The target is a ribonuclease H protein of the At1g65750 family from Cajanus cajan.

Target sequence: MGMGGAIRDCAGMWRGGFSRGASQGDALRAELLALEEGLSLCWEGGFQKVSCECDCLGAVTLLQDRSPNRDYLHKHYDVIRRVKKMLARDWVVYVSHIPREINSVAHTLASWGVRNLGSTVFWRSPPDFILLPLGRDCMS

Starting binder: QRKKLKLSPKERKAFAEFEKIVEEKDRLRREGKDPAKVARLAAELARRFPEFRDWQTLEDVTSARARQ

In silico complex, binder last:
């Protein structure tokens, strides 16, 4: 199981990215962890408004539900709680679903993580293997 | 501590224009429509509003499974 994400400014320029892999994992949990990591990078970068795009509809639906009363019953409550706490900080974050076809940078980073199990890797500059997907996602 | 955005009336007007362009660009990108216009709007943002580039961003995330 792998996860990954990328942060680009409003003009499409790379601001950072990450990847991590584990030998086992739940896909929804991995998606939530990727969301947590990406939001953390956006917060540290000083962004006031974040359009957070995710190709996992289950994660998007879960996070768009602003009712916290039922979260503690969820098997991934520990991650859900952390992500929703980040969403409640002093910024504006929109979480929306996107088709996998326009999410190729994040998918490539997550797939790299599957092949490179271990600790999270961070890229300040886009690695060479991301350059084609990066162009594709910005231009469609 | 995060720096809060404090804008004069003139800056608020400029920021509203910036946000409108960002929203249109992101909507067109998400809908997969008119990639040439998406590129033009991105270039317009970089040219006209460099002071606001650090205020708004796009984050994309996903997970993947090992392929057999």
């Amino acid at each position: 199981m792998g996860m990954g994400g990328a942060i680009r400014d409003c003009a499409g320029m790379w601001r950072g990215g990450f990847s991590r892999g584990a030998s086992q994992g739940d896909a929804l949990r991995a998606e939530l962890l990727a969301l947590e990591e990406g939001l953390s990078l956006c917060w540290e970068g000083g962004f006031q408004k974040v359009s957070c795009e995710c190709d996992c509809l289950g994660a998007v639906t879960l996070l768009q539900d602003r009712s916290p009363n039922r979260d503690y019953l969820h098997k991934h409550y520990d991650v859900i709680r952390r992500v929703k706490k980040m969403l409640a900080r002093d910024w504006v974050v929109y979480v929306s679903h996107i088709p996998r076809e326009i999410n190729s940078v994040a998918h490539t980073l997550a797939s790299w993580g599957v092949r490179n199990l271990g600790s999270t890797v961070f890229w300040r500059s886009p690695p060479d293997f991301i350059l084609l997907p990066l162009g594709r996602d910005c231009m469609s | 501590q995060r720096k809060k955005l404090k804008l004069s009336p003139k800056e608020r007007k400029a920021f509203a224009e910036f946000e409108k362009i960002v929203e249109e660009k992101d909507r067109l990108r998400r809908e997969g429509k008119d990639p040439a216009k998406v590129a033009r709007l991105a270039a317009e943002l970089a040219r006209r509003f460099p002071e606001f580039r650090d205020w708004q961003t796009l984050e994309d995330v996903t997970s993947a499974r090992a392929r057999q």

All structures and outcomes described here are computed predictions, and none has been checked by experiment.

The first mutant introduces P35Q and T57D into the starting binder, the initial reference. Pro35, in helix 2, only grazes target Met139 and Ser140. Thr57, in the binder's strand, packs against target Phe47 and hydrogen-bonds to the backbones of Arg8 and Lys49. The mutant is far inferior by the score and has no reliable pose. A carboxylate beside Phe47 may be costly to bury.

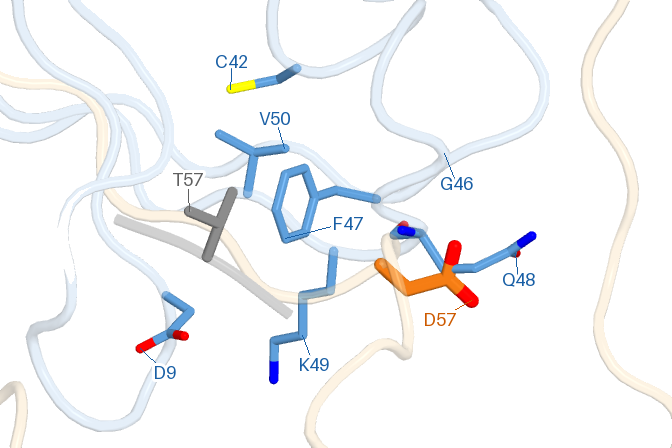
T57D is overlaid on the reference pose near target Phe47 and Lys49, with the old side chain gray, the new one orange and target residues blue. Dashes in these pictures mark polar contacts in a single prediction; the text follows the consensus of the predictions, so the two can differ.

E19K, L58F and D60Y come next. Binder Glu19 and Asp60 form salt bridges with target Lys49 and Arg8, respectively, while binder Leu58 brushes target Arg8 and Ser51. By the score, this combination is inferior. Its placement is uncertain, but removing acidic partners of basic target residues is a plausible cost.

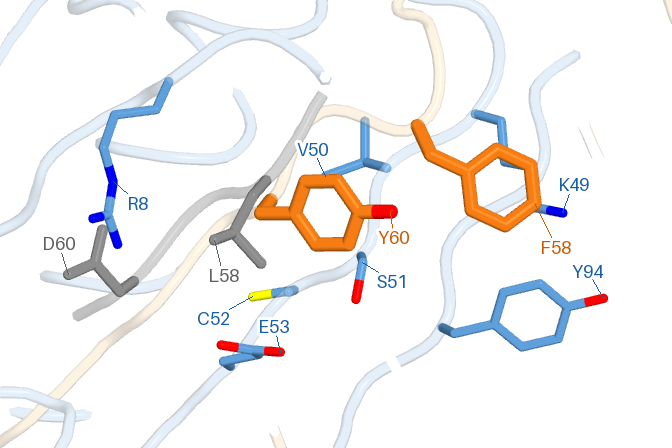
D60Y and L58F are overlaid on the reference pose near target Arg8, Ser51 and Glu53.

Another mutant combines R2Q, D26Q and A64Y. In the binder's N-terminal loop, Arg2 hydrogen-bonds to the backbones of target Trp43 and Phe47. Binder Asp26 skims target Ser51, and binder Ala64 rests against target His107. The result is far inferior by the score, with no dependable pose. Glutamine may fail to replace arginine's bonds, or tyrosine may crowd the strand's end.

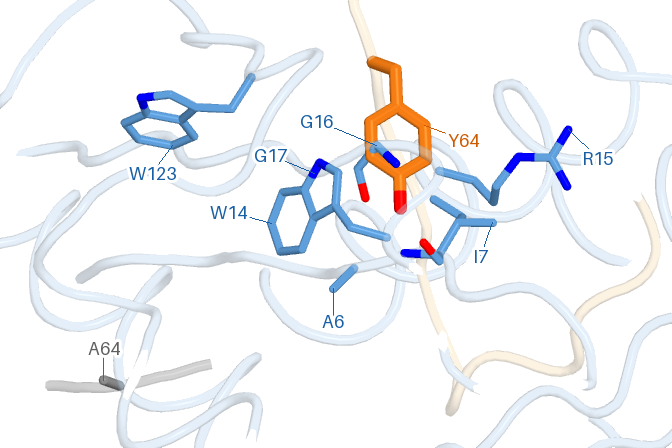
A64Y is overlaid on the reference pose, with target Trp14, Arg15 and Trp123 drawn.

R53K and A64L alter a loop arginine that forms a salt bridge with target Asp9 and the alanine against target His107. The score marks this pair as far inferior. The binder cannot be placed with confidence, so contacts offer no explanation, although extra bulk at position 64 is again a suspect.

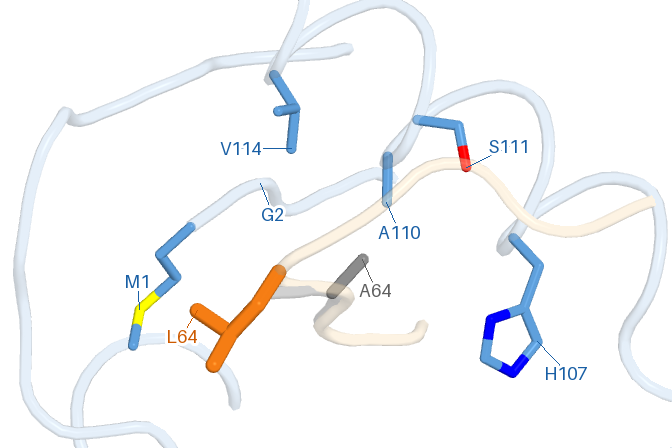
A64L is shown with target His107, Ala110, Ser111 and Val114.

V22L, A42F and L45M change the binder's helices, where Val22 lightly touches target Cys10, Ala42 packs against target Ala11 and Leu45 against target Cys10. This mutant is far inferior by the score. No trustworthy pose emerges; perhaps the reshaped helical surface no longer accommodates that target loop.

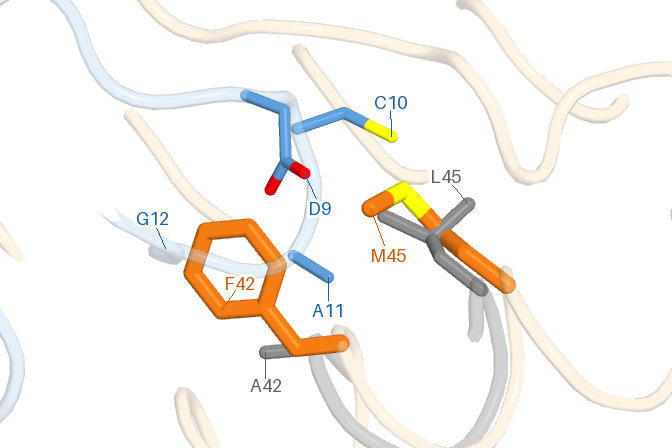
A42F and L45M are overlaid on the reference pose beside target Cys10 and Ala11.

D26I and S63R replace an aspartate that grazes target Ser51 and a strand serine hydrogen-bonded to target Glu31. By the score the pair is far inferior, and its pose is unresolved. Arginine could complement Glu31 in charge, but may be too long for this site.

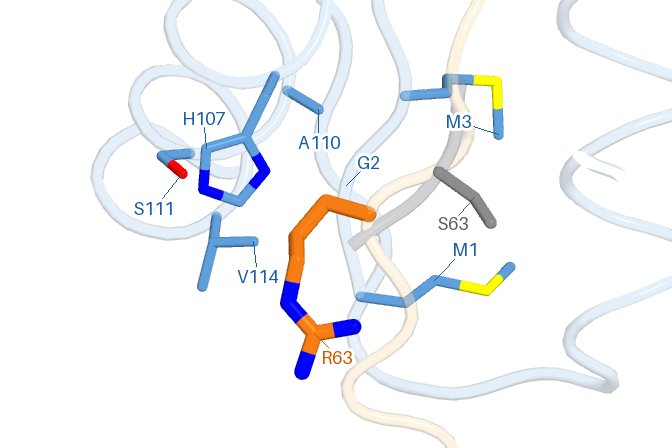
S63R is shown with target Met1, Gly2, Met3 and His107.

R29E, G32S and R53S arrive together. Binder Arg29 forms a salt bridge with target Glu53 while lying near the like charge of target Arg8. Binder Gly32 skims target Ser140, and binder Arg53 pairs with target Asp9. The mutant proves far inferior by the score. Without a reliable pose the cause is uncertain, but lost salt bridges and an acid facing Glu53 could contribute.

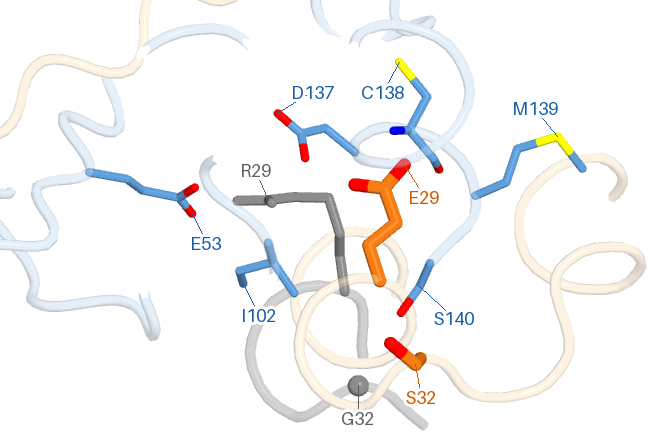
R29E and G32S are overlaid on the reference pose near target Glu53 and Ser140.

E59V and D60S change the middle of the binder's strand. Glu59 has only marginal contact with target Ile7, Val50, Ser51 and Glu53, while Asp60 forms the salt bridge to target Arg8. This mutant is superior by the score and becomes the reference. Val59 packs among target Ile7, Gly38, Cys42 and Cys52 and makes backbone hydrogen bonds with Ser51 and Glu53. Ser60 pairs with the backbone of target Ala6 and hydrogen-bonds to Arg8. Binder Val61 and Ser63 gain packing against target Phe18 and Glu31, respectively. A nonpolar, strand-favoring valine probably lets the strand settle between the target's own strands, though neither mutation is tested alone.

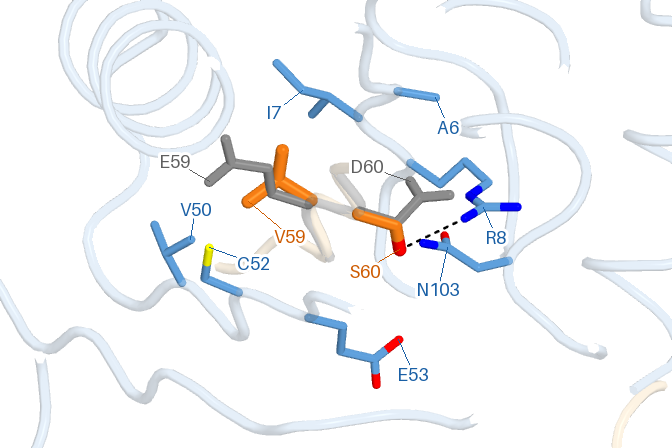
E59V and D60S are shown with target Ala6, Ile7, Arg8, Cys52 and Glu53.

On this background, K3V and R29P replace a lysine that brushes target Gln48 and the arginine that pairs with target Glu53 and lies against Ser140. The result is far inferior by the score and lacks a credible pose. Proline cannot form the salt bridge and may also distort helix 1.

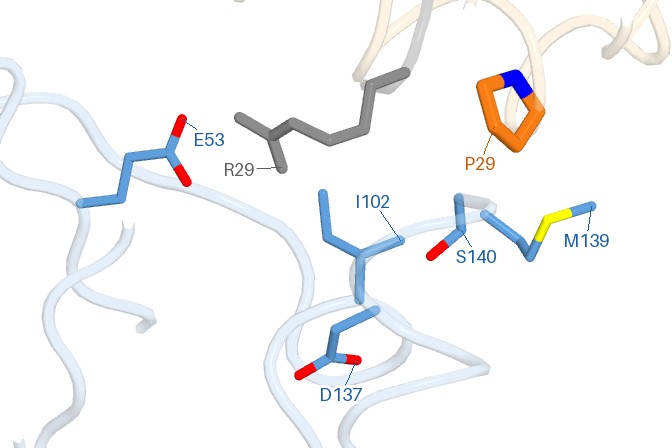
R29P is overlaid on the reference pose near target Glu53, Ile102 and Ser140.

R2Y and R29T remove the arginines contacting target Trp43 and Glu53, respectively. The score rates this mutant inferior. Its pose shifts: Tyr2 meets target Gln48, Thr29 meets target Leu57, and binder Lys6, Leu7 and Phe15 gather at target Val92. Helix 1 loses contacts with target Cys10 and Lys49, suggesting that one or both arginines help hold the original orientation.

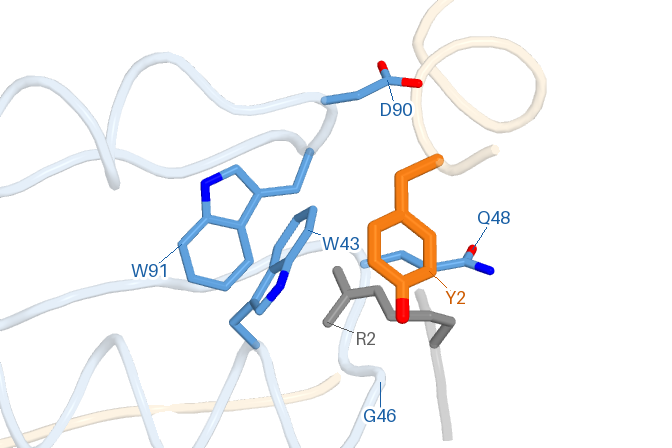
R2Y is shown near target Trp43 and Gln48, with the old binder laid onto the new pose.

The next mutant carries A42K, W55Y and T57V. Binder Ala42 touches target Ala11, and binder Trp55 pairs with the backbones of target Gln48 and Lys49. Thr57 sits among target Ile7, Cys42, Phe47 and Val50 and hydrogen-bonds to the Arg8 backbone. The mutant is superior by the score, so all three mutations carry forward. Lys42 adds a hydrogen bond to the backbone of target Cys138, and Tyr55 adds packing against target Lys49. Val57 gives up the Arg8 bond and Cys42 contact but keeps its backbone pairing with target Lys49 and Ser51. Exchanging threonine's hydroxyl for a methyl plausibly suits these nonpolar surroundings, but the credit cannot be divided.

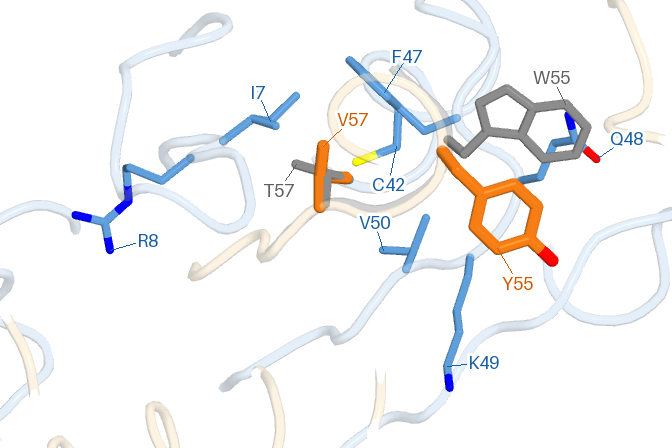
T57V and W55Y are shown with target Ile7, Phe47, Gln48 and Lys49.

R29H and V59F replace the arginine paired with target Glu53 and the valine in the pocket around target Ile7 and Cys52. By the score, they leave the design far inferior. His29 has no lasting contact, while Phe59 keeps its backbone bonds and additionally reaches target Phe18, Leu35 and Leu39. Binder Lys4 and Arg30 lose their salt bridges. The added packing may strain the fit, or simply fail to offset the lost charge pairs.

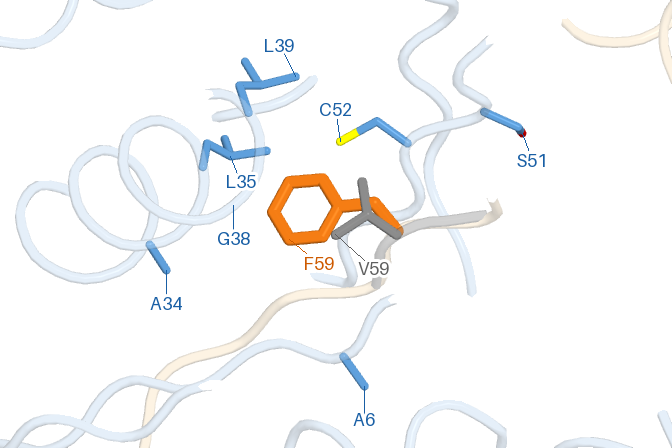
V59F is shown with target Leu35, Gly38, Leu39 and Cys52.

K4R, V59P and S60G alter a lysine paired with target Asp90 and the strand residues bonded to the backbones of target Ala6, Ser51 and Glu53. This mutant is far inferior by the score. Arg4 finds no stable partner, and Pro59 and Gly60 only graze the target. Proline lacks an amide hydrogen and glycine is very flexible, which probably undoes the local strand pairing.

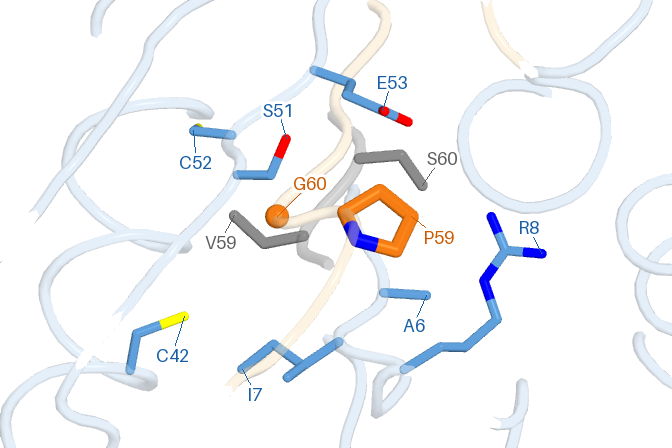
V59P and S60G are shown with target Ala6, Ile7, Ser51 and Glu53.

F15L and T62R follow. Binder Phe15, in helix 1, has no persistent target contact. Thr62, in the strand, pairs with the backbone of target Gly4, hydrogen-bonds to Asp55 and packs against Ala106 and His107. Superior by the score, this mutant becomes the reference. Arg62 keeps those partners and forms a salt bridge with Asp55, despite lying near target Arg100. Leu15 still makes no regular contact. Binder Val22 and Gln56 gain packing against target Cys10, while Val57 and Val61 in the strand lose some packing. The salt bridge is the likeliest explanation, although F15L could act indirectly.

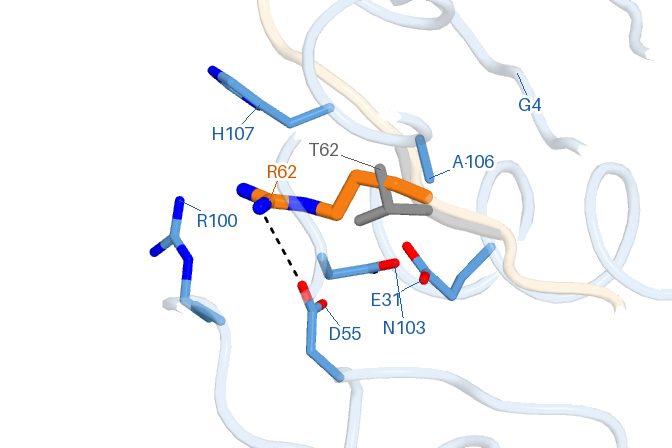
T62R is shown with target Asp55, Arg100, Ala106 and His107.

K42A and S63A shorten side chains that hydrogen-bond to the target's Cys138 backbone and to its Glu31, respectively. The mutant is about equivalent by the score, and the reference stays. Both side-chain bonds disappear, but Ala42 still touches target Ala11, and Ala63 keeps its packing against target Ala30 and Glu31 along with its backbone hydrogen bond. The lost bonds therefore appear to contribute little.

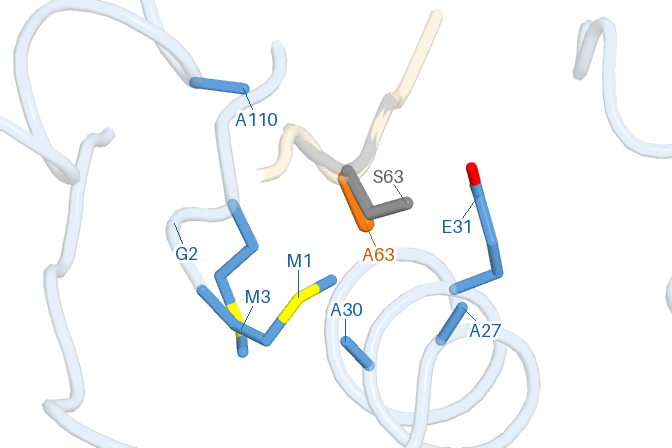
S63A is shown with target Ala27, Ala30 and Glu31.

R2V, L45G and A64I span the binder. Arg2 bonds to the backbones of target Trp43 and Phe47, Leu45 covers target Cys10, and Ala64 pairs with target Gly2 and touches Ala110. The score places this mutant as far inferior. Val2 packs around Trp43 without those bonds, Gly45 loses contact, and Ile64 spreads across target His107, Ala110, Ser111 and Val114. Binder Lys25 and Lys42 also release target Cys10 and Ala11. Glycine may loosen helix 2, and the new packing apparently does not compensate.

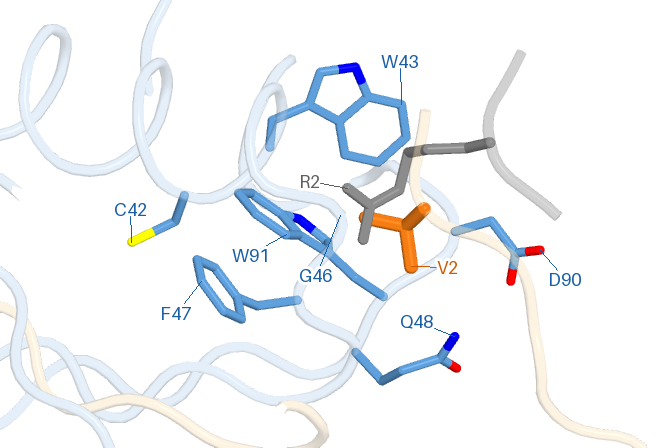
R2V is shown with target Trp43, Phe47, Gln48 and Trp91.

R30W and Q56N come together. Binder Arg30 forms a salt bridge with target Glu53, hydrogen-bonds to Ser51 and lies against Ile98, while binder Gln56 touches target Cys10 and Lys49. The outcome is far inferior by the score. Trp30 still contacts Ile98 and hydrogen-bonds to Glu53, but lacks the charge pair and the Ser51 bond. The shorter Asn56 misses Cys10, and binder Tyr55 loses its backbone bond to target Gln48. Either set of losses could be responsible.

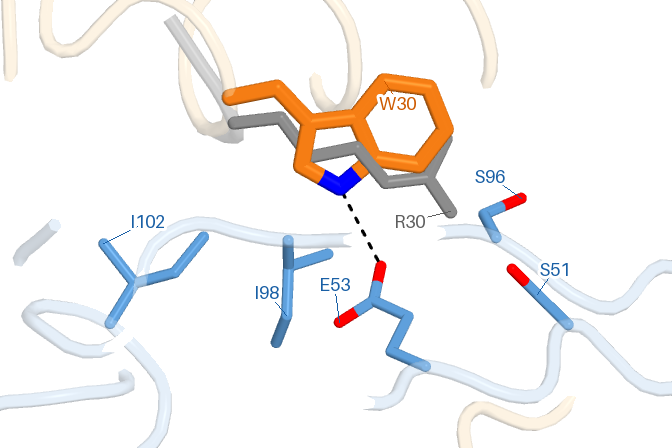
R30W is shown with target Ser51, Glu53 and Ile98.

K3L and R53Y change loop residues whose backbones hydrogen-bond to target Gln48 and Arg15, respectively; Arg53 also brings a like charge near Arg15. This pair is far inferior by the score. Both bonds survive, and Tyr53 packs against target Cys10 and Ala11, while binder Val22 and Gln56 lose Cys10. The ring may displace them, but the contacts do not clearly explain so large a drop.

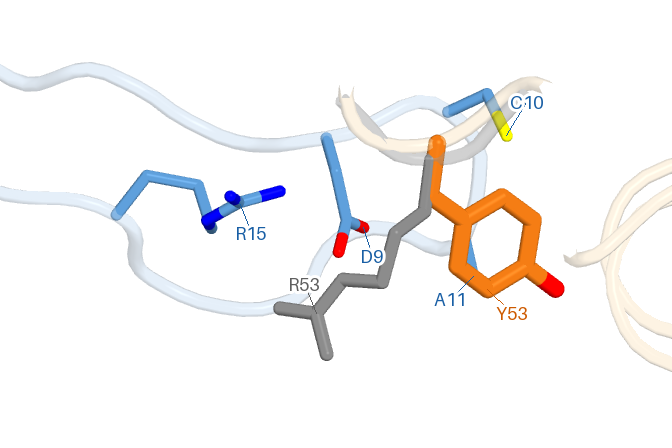
R53Y is shown with target Cys10, Ala11 and Arg15.

V57R, S60I and R62S all lie in the binder's strand, where Val57 packs against target Ile7 and Phe47, Ser60 hydrogen-bonds to target Arg8, and Arg62 pairs with target Asp55. By the score, the mutant is far inferior. Arg57 brings charge into a nonpolar site near target Arg15, Ile60 loses the Arg8 bond, and Ser62 trades the salt bridge for a hydrogen bond. Binder Tyr55 also loses its backbone pairing. Each change could contribute.

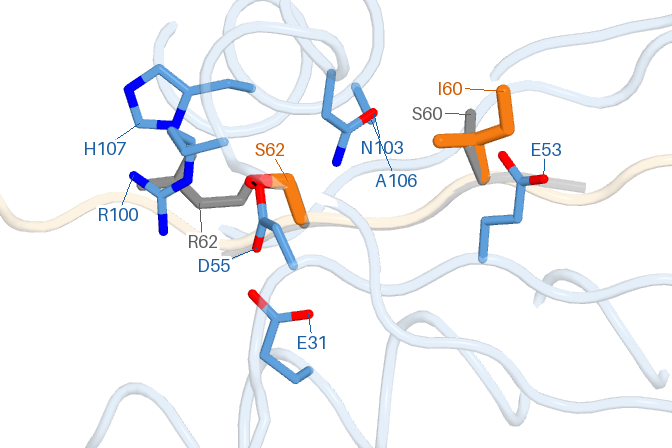
R62S and S60I are shown with target Glu53, Asp55, Ala106 and His107.

The best design overall carries F15L, A42K, W55Y, T57V, E59V, D60S and T62R. It is far superior to the start by the score, and its interface is predicted with confidence.

Final binder: QRKKLKLSPKERKALAEFEKIVEEKDRLRREGKDPAKVARLKAELARRFPEFRDYQVLVSVRSARARQ

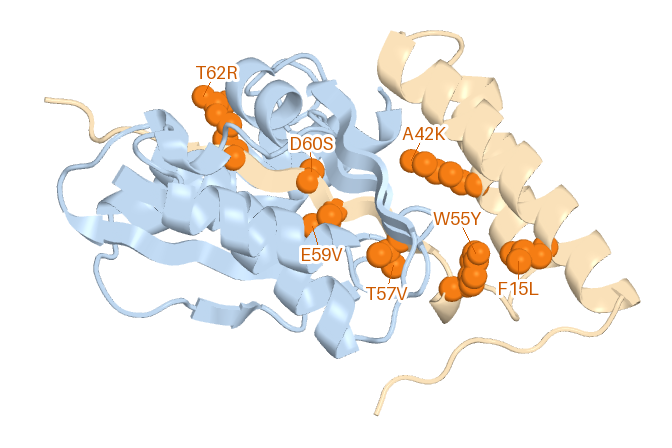
The final complex shows the target in pale blue and the binder in pale orange, with side chains that differ from the start as orange spheres.

The predictions favor a binder whose residues 55 to 64 form an extended segment with backbone hydrogen bonds to the target. Valines at binder positions 57, 59 and 61 suit the nonpolar surface lined by target Ile7, Phe18, Leu35, Phe47 and Cys52. Serine is favored at 60 beside target Arg8, arginine at 62 facing target Asp55, and small residues at 63 and 64.

Around the strand, the predictions favor keeping binder Arg29 and Arg30 against target Glu53, Arg2 against the backbone of target Trp43, Arg53 in the binder's loop, and the helical packing around target Cys10. Because every mutant combines mutations, these preferences are inferences. They argue against charge at 57 or 59, proline or glycine in the strand, bulky residues at 59, 60, 63 or 64, and giving up the salt bridges to target Glu53 for extra packing.